# Side-chain substitutions in a minibinder against ThiS

An exposed β-strand poses a double chemical problem. Its backbone amides need hydrogen-bond partners in the right register, while its nonpolar side chains need cover that does not bury nearby charges unpaired. The site considered here, on the thiamine biosynthesis protein ThiS from Saganbacteria, lies around such a strand near the C-terminus.

Target sequence: MKIIVNGKEYQFEKELTVFTLLQYFNLNPYRIVVQINESEVVPKESFQKYKVKNGDRVEFVKFMAGG

Starting 87-residue minibinder: EVEIIEEEDGNKTKITAKAGDLEISNPDPPSDSSTFVLNVKKNGKSMRIKVDLMRPVPKSSKKMKRLLRLIYENGSDIIEDLLEEDQ

Co-folded model of the target and the binder:
């Protein structure tokens, strides 16, 4: 399966949920907005059930305190 | 009902997204190639929040407006959690 994450291509041998993808990138699911194909936003309560499809473009927006 | 406001002052453009008592704005140029800072105001309180896009920050105001709308509509719970933790 091939997907694009924040503009970079990645290849995985099996289906992934949004939650598993976040774990692969070591990202905190409580601090991330996830957008699919420049349109659909995956709400955090759906992270564990949303299956990423071959060819999906996934955008992560990470929030951090401070600045 | 999110209101997007673009203000120009010389060569600078400030973009603000607001509805109700929550307001977010992009006051400064990005701190590096993939992050930028939001000024957040709610109920008389304000703080700065860093946003990491994990890819280059868009340079066009059109894309920045779309990004701020996305953040307001879909990231407000995260922002409010950060405001409560910083008290």
């Amino acid at each position: 399966m091939k997907i694009i994450v924040n503009g970079k291509e990645y290849q995985f041998e099996k289906e992934l949920t949004v939650f598993t993808l976040l774990q692969y990138f070591n990202l905190n699911p409580y601090r991330i907005v996830v957008q699919i194909n420049e349109s659909e936003v995956v709400p955090k309560e759906s992270f564990q059930k949303y299956k990423v499809k071959n060819g999906d473009r996934v955008e992560f927006v990470k929030f951090m305190a401070g600045g | 009902e999110v209101e997007i406001i673009e203000e120009e002052d010389g060569n600078k453009t400030k973009i603000t997204a607001k509805a109700g008592d929550l307001e977010i704005s992009n006051p400064d140029p990005p701190s590096d190639s993939s992050t930028f800072v939001l000024n957040v105001k709610k109920n008389g309180k304000s703080m700065r929040i860093k946003v990491d896009l994990m890819r280059p920050v868009p340079k066009s105001s059109k894309k920045m407006k779309r990004l701020l709308r996305l953040i307001y509509e879909n990231g407000s719970d995260i922002i409010e959690d950060l405001l409560e933790e910083d008290q």

Every structure and every effect on binding described here is computed, not measured.

In the starting model, binder strand 5 pairs through R48, K50 and D52 with the backbone of target G66, M64 and K62. Binder V51 and the helix residues I71, I78 and I79 surround target F63. Binder R55, D77 and E85 form salt bridges with target E59, K44 and R31, respectively. Each step makes several substitutions in the working design, the best so far, and is compared with it.

## Step 1: I49N, N74V, D77Q

Together, I49N, N74V and D77Q come out far behind in the prediction. Binder N49 gains a hydrogen bond to the backbone of target M64, but K50 loses its backbone bond to target G66, and neutral Q77 gives up the salt bridge to target K44. V74 touches the same target valines as asparagine did. The broken polar pairings may outweigh the new one.

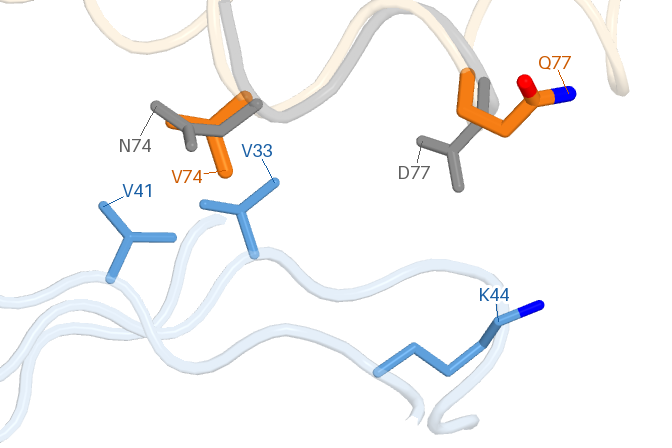
N74V and D77Q beside target V33, V41 and K44, with old side chains gray, new ones orange and target residues blue. Each close-up shows one of several predicted models, with close polar atoms joined by dashes; some don't hold up in repeat predictions, and the text doesn't count them.

## Step 2: L53F, R55K, L82D, E85N

With L53F, R55K, L82D and E85N, predicted binding is about level. Binder F53 still lies against target V61, and K55 preserves the charge pair with target E59. The salt bridge to target R31 moves from position 85 to D82, which may offset lost packing and the broken backbone bonds to target G66. The starting design stays in place.

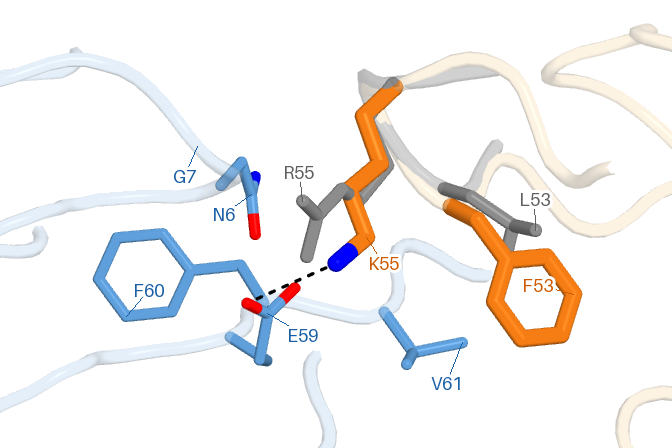
R55K and L53F with target N6, G7, E59, F60 and V61.

## Step 3: I49V, L70F

The pair I49V and L70F makes a better predicted binder. Binder L70 reached only target Q35, whereas the broader phenylalanine ring also covers target V33 and V41. V49 settles against target F63, which isoleucine only grazed, and binder M47 and L82 pick up target A65 and F63, respectively. Fuller nonpolar burial is a plausible cause, though the credit is shared. Both substitutions enter the working design.

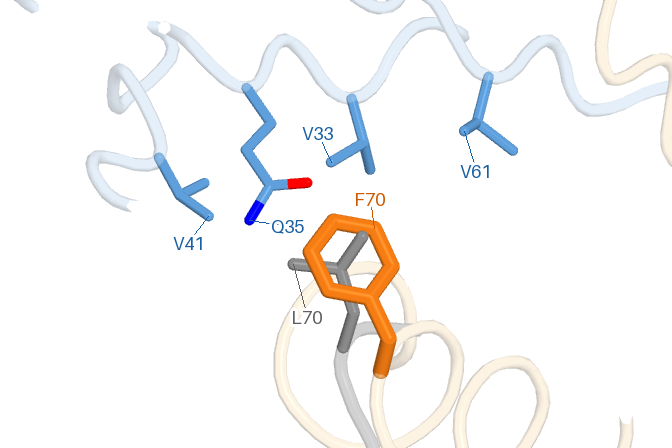
L70F with target V33, Q35, V41 and V61.

## Step 4: M54Y, F70L, N74L

Combining M54Y, F70L and N74L puts the variant behind in the prediction. Back at leucine, binder position 70 has no stable contact, and L74 reaching target V33 apparently does not compensate. Y54 trades target L27 for F60, while binder R55 loses a hydrogen bond to the backbone of target N6.

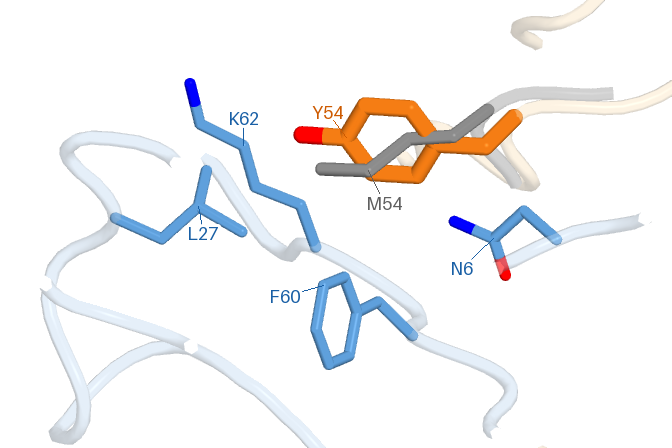
M54Y with target N6, L27, F60 and K62.

## Step 5: K50E, L53A, R55T

A poorer predicted binder results from K50E, L53A and R55T. Binder A53 is too short to reach target V61, and T55 has no charge to offer target E59. E50 holds on to target M64 but loses the backbone bond to G66. Each position gives something up, so the cost cannot be pinned on one.

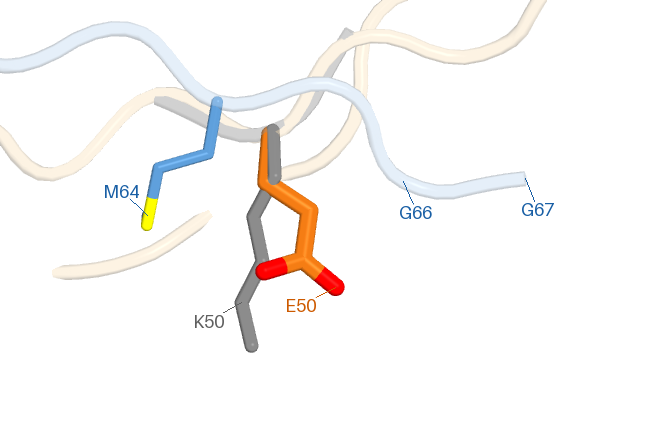
K50E with target M64, G66 and G67.

## Step 6: K50Y, R55S, F70R, L82Q

The set K50Y, R55S, F70R and L82Q falls far behind in the prediction. No reliable bound arrangement emerges, so the new contacts are unknown. Chemically, serine removes the partner of target E59, arginine brings charge to the patch around target V33 and V41, and glutamine replaces a leucine that covered target F63.

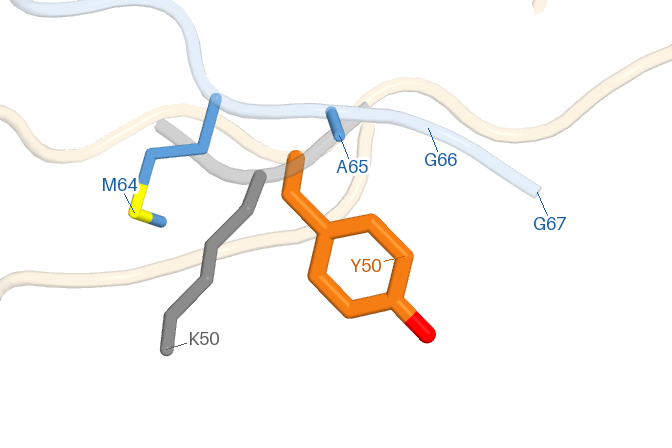
K50Y with target M64, A65, G66 and G67.

## Step 7: K50Y, R55M, I71A, N74D

K50Y, R55M, I71A and N74D yield a much poorer predicted binder. Binder M55 forfeits the salt bridge to target E59. A71 still touches target F63 with less surface, and D74 sets a carboxylate against nonpolar target V41, probably at a desolvation cost. Y50 lies along target M64 and G66, without the backbone bond to the latter.

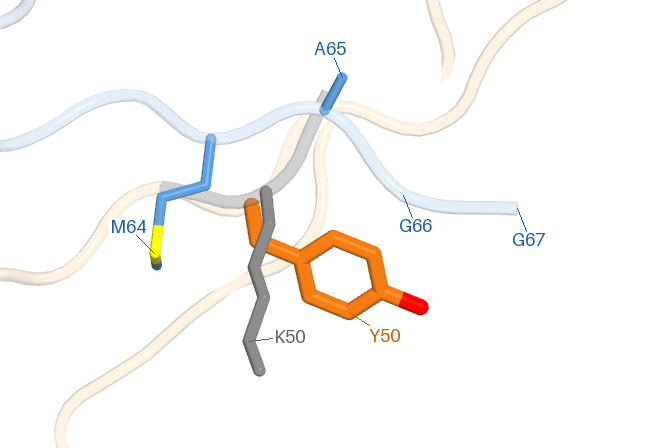
K50Y beside target M64, A65, G66 and G67.

## Step 8: M47V, L53F, I71L

The variant carrying M47V, L53F and I71L trails in the prediction. Binder V47 falls short of target A65. F53 keeps target V61, but positions 53 and 55 both lose hydrogen bonds to target N6. Although L71 still meets target F63, binder V49 no longer does, suggesting that even conservative exchanges can disturb this fit.

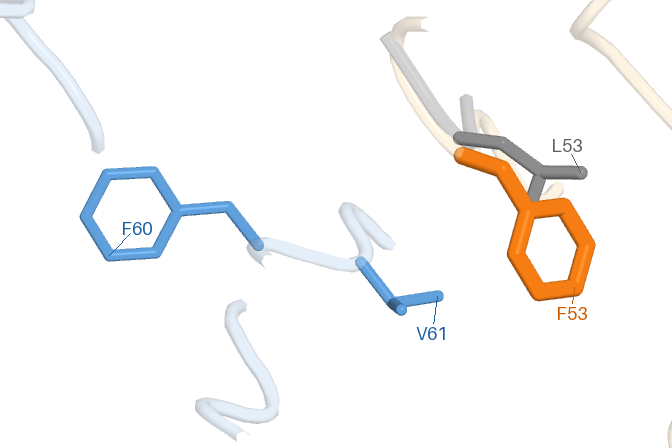
L53F with target F60 and V61.

## Step 9: A19D, N39D, L53T, F70L

With A19D, N39D, L53T and F70L, the design is a poorer predicted binder. Neither aspartate engages the target. Binder T53 loses target V61 and the bond to N6, while L70 retains only target Q35, and V49 slips off target F63. Reduced nonpolar cover is the likely explanation.

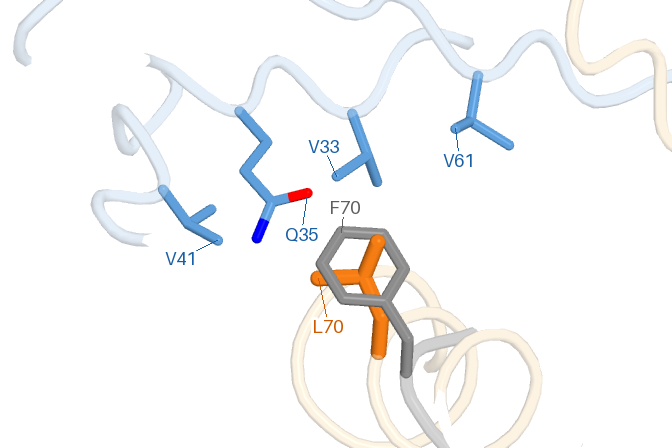
F70L with target V33, Q35, V41 and V61.

## Step 10: D52Y, I71Q, I78Y

Introducing D52Y, I71Q and I78Y leaves the design far behind in the prediction. The complex is too uncertain to read contacts from. Both binder isoleucines had enclosed target F63, so a polar amide and a bulky phenol may fit badly there. Position 52, previously paired with the backbone of target K62, could also contribute.

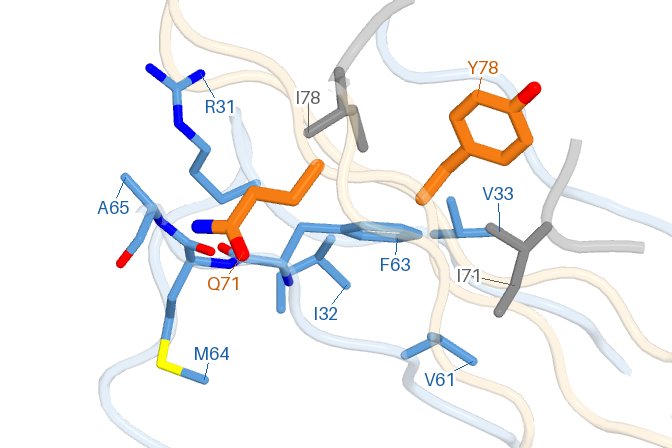
I78Y and I71Q, laid onto the earlier design's pose, with target R31, I32, V33, V61, F63, M64 and A65.

## Step 11: I78V, L82K

I78V with L82K gives a far poorer predicted binder. Binder V78 keeps target F63 but no longer reaches R31 or I32. K82 donates a hydrogen bond to the backbone of target M64, yet sacrifices leucine's packing and places a positive charge near target R31. Repulsion and lost cover probably combine, and binder strand 5 also loosens around target A65 and G66.

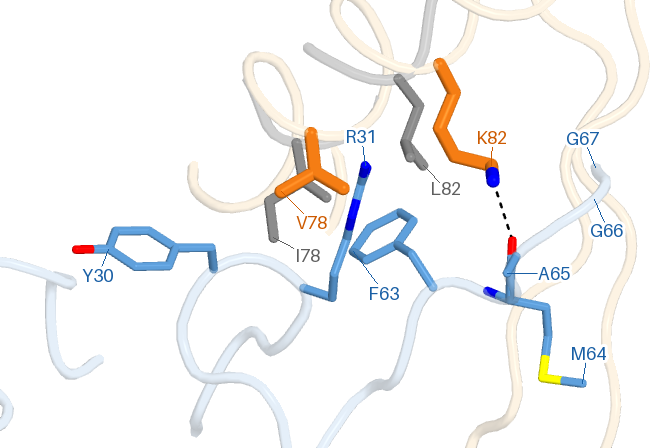
L82K and I78V with target Y30, R31, F63, M64, A65, G66 and G67.

## Step 12: R48H, K50E, F70V, E85F

The prediction places R48H, K50E, F70V and E85F behind the working design. Binder V70 only skims the patch that phenylalanine covered, and F85 abandons the salt bridge to target R31 without finding other contacts. H48 shifts its backbone bond from target G66 to G67, and E50 also releases G66. Any of these losses could matter.

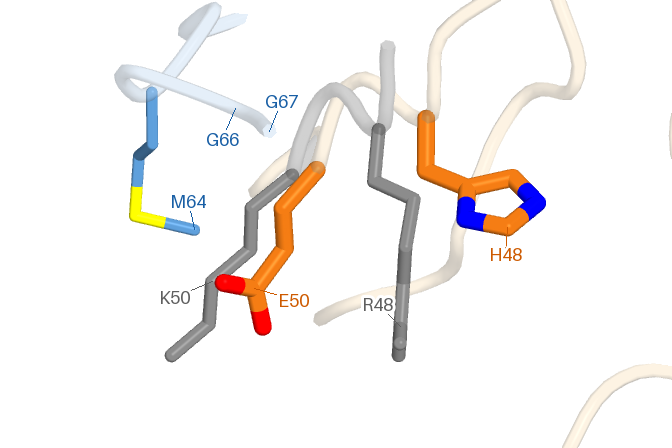
K50E and R48H with target M64, G66 and G67.

## Step 13: M54R, N74T, E85L

After M54R, N74T and E85L, the variant is a poorer predicted binder. Binder R54 keeps target N6 but leaves L27 and K62, perhaps because a charged tip suits that spot less than methionine does. L85 cannot pair with target R31. T74 adds contact with target V33, apparently too little to compensate.

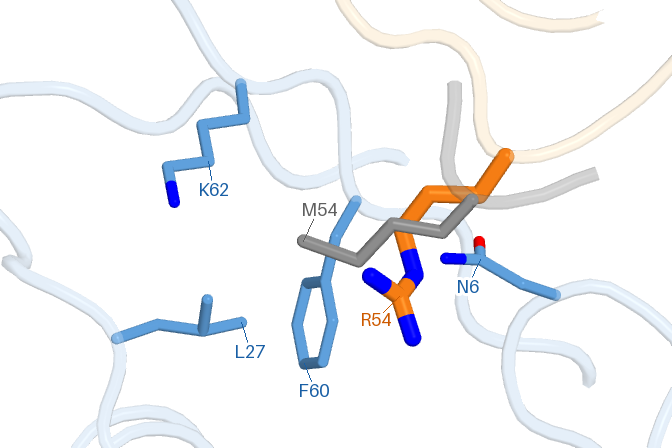
M54R with target N6, L27, F60 and K62.

## Step 14: I4V, S34T, K50Y

Taken together, I4V, S34T and K50Y come out ahead in the prediction. Binder V4 and T34 make no lasting target contact. Y50 exchanges the backbone bond to target G66 for packing against it, and binder V37 loses target G67. These contacts do not clearly explain the gain, and Y50 also appeared in steps 6 and 7 with different companions. All three substitutions are carried forward.

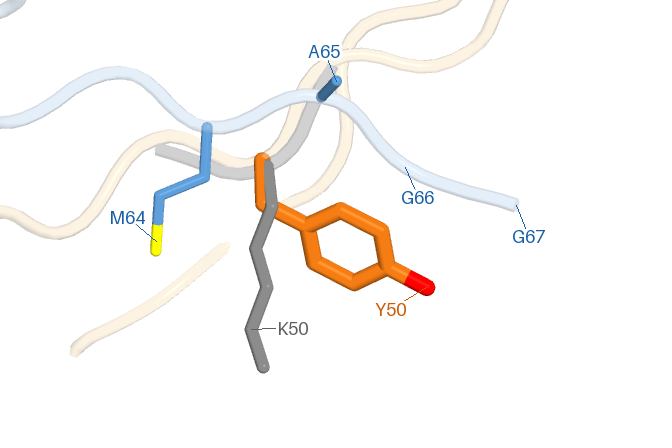
K50Y near target M64, A65, G66 and G67.

## Step 15: L53Y, F70Y, N74A

L53Y, F70Y and N74A produce a poorer predicted binder. Binder Y70 touches target Q35 but leaves V33 and V41, possibly because its hydroxyl prefers polar surroundings, although A74 contacts both valines. Y53 keeps target V61 and loses the backbone bond to N6.

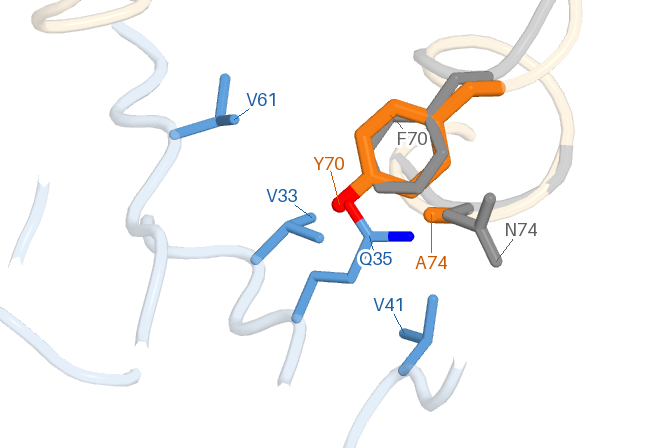
F70Y and N74A with target V33, Q35, V41 and V61.

## Step 16: D81E, L82Y

The pair D81E and L82Y lands behind in the prediction. The longer binder E81 forms a salt bridge with target R31, and Y82 adds hydrogen bonds to R31 and the F63 backbone, along with wider packing. Only binder M47's contact with target A65 disappears. The contacts do not account for the result, a reminder that added interactions need not pay.

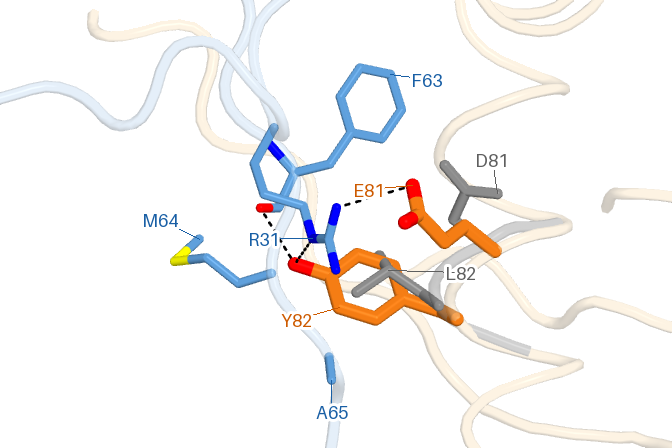
L82Y and D81E with target R31, F63, M64 and A65.

## Step 17: Y50A, L82F

Y50A plus L82F is a poorer predicted binder. Binder A50 regains the backbone bond to target G66 but loses the ring's packing there. F82 spreads onto target M64 and A65 while binder M47 again loses A65, so an aromatic ring at 82 may displace existing packing.

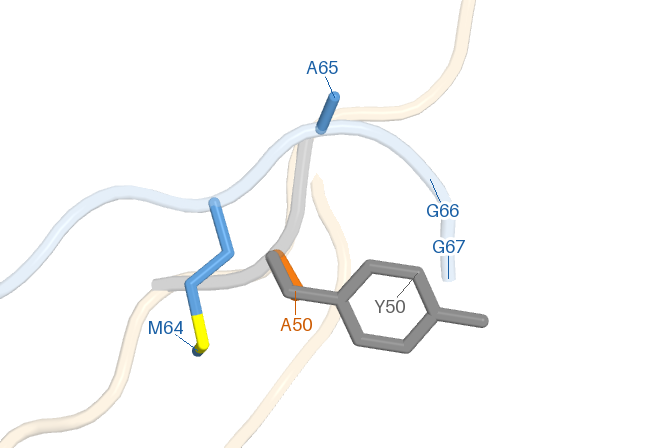
Y50A with target M64, A65, G66 and G67.

## Step 18: E7S, V37Y, Y50K, D86S

With E7S, V37Y, Y50K and D86S, the design moves ahead in the prediction. Binder Y37 rests on target G66, taking over a contact that position 50 surrenders, while K50 stays paired with target M64 and L82 gains it. Glycine leaves its backbone exposed, which may suit a flat ring. Neither serine contacts the target, though removing two negative charges could matter. All four join the working design.

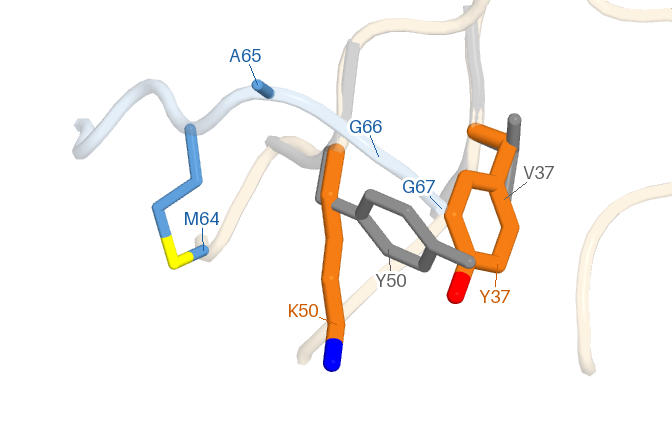
Y50K and V37Y with target M64, A65, G66 and G67.

## Step 19: Y37H, V49I, K50R, F70L

The combination Y37H, V49I, K50R and F70L comes out behind in the prediction. Binder H37 moves to target G67, hydrogen-bonding to its backbone, and R50 restores a backbone bond to target G66. However, I49 only brushes target F63 and L70 uncovers target V33 and V41, undoing step 3. The lost packing seems to count for more.

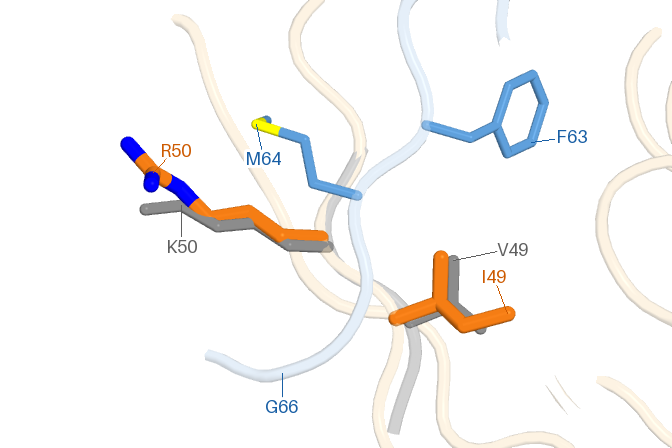
K50R and V49I with target F63, M64 and G66.

## The resulting design

The design from step 18 is the best overall and a far better predicted binder than the start, with a confidently modelled interface. It carries I4V, E7S, S34T, V37Y, I49V, L70F and D86S, with position 50 back at lysine.

Final sequence: EVEVIESEDGNKTKITAKAGDLEISNPDPPSDSTTFYLNVKKNGKSMRVKVDLMRPVPKSSKKMKRLLRFIYENGSDIIEDLLEESQ

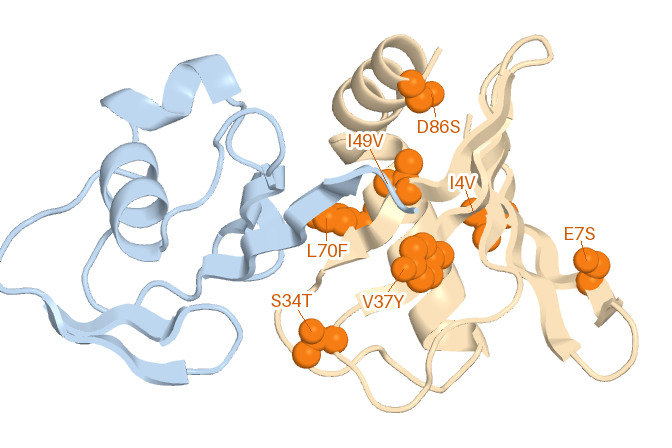
The final complex, with the target pale blue, the binder pale orange and side chains that differ from the start as orange spheres.

## What this target asks of a binder

The predictions favor a strand paired with target K62, M64 and G66 through binder positions 52, 50 and 48, backed by aliphatic cover of target F63 from V49, V51, I71, I78, I79 and L82. They favor phenylalanine at binder 70 over target V33, Q35 and V41, and both later gains include a tyrosine against target G66, from binder 50 or 37. At the edges, the preferred design keeps binder M47 on target A65, L53 on V61, M54 by L27 and N74 by V41, with a positive residue at 55 for target E59 and an acidic partner for target R31.

The predictions disfavor small or polar replacements in the helix around target F63, a positive charge beside target R31, aromatic rings at binder 82, and leucine, valine, tyrosine or arginine at binder 70. Because substitutions always came in groups, these preferences are inferred from patterns, and no single substitution's effect is established.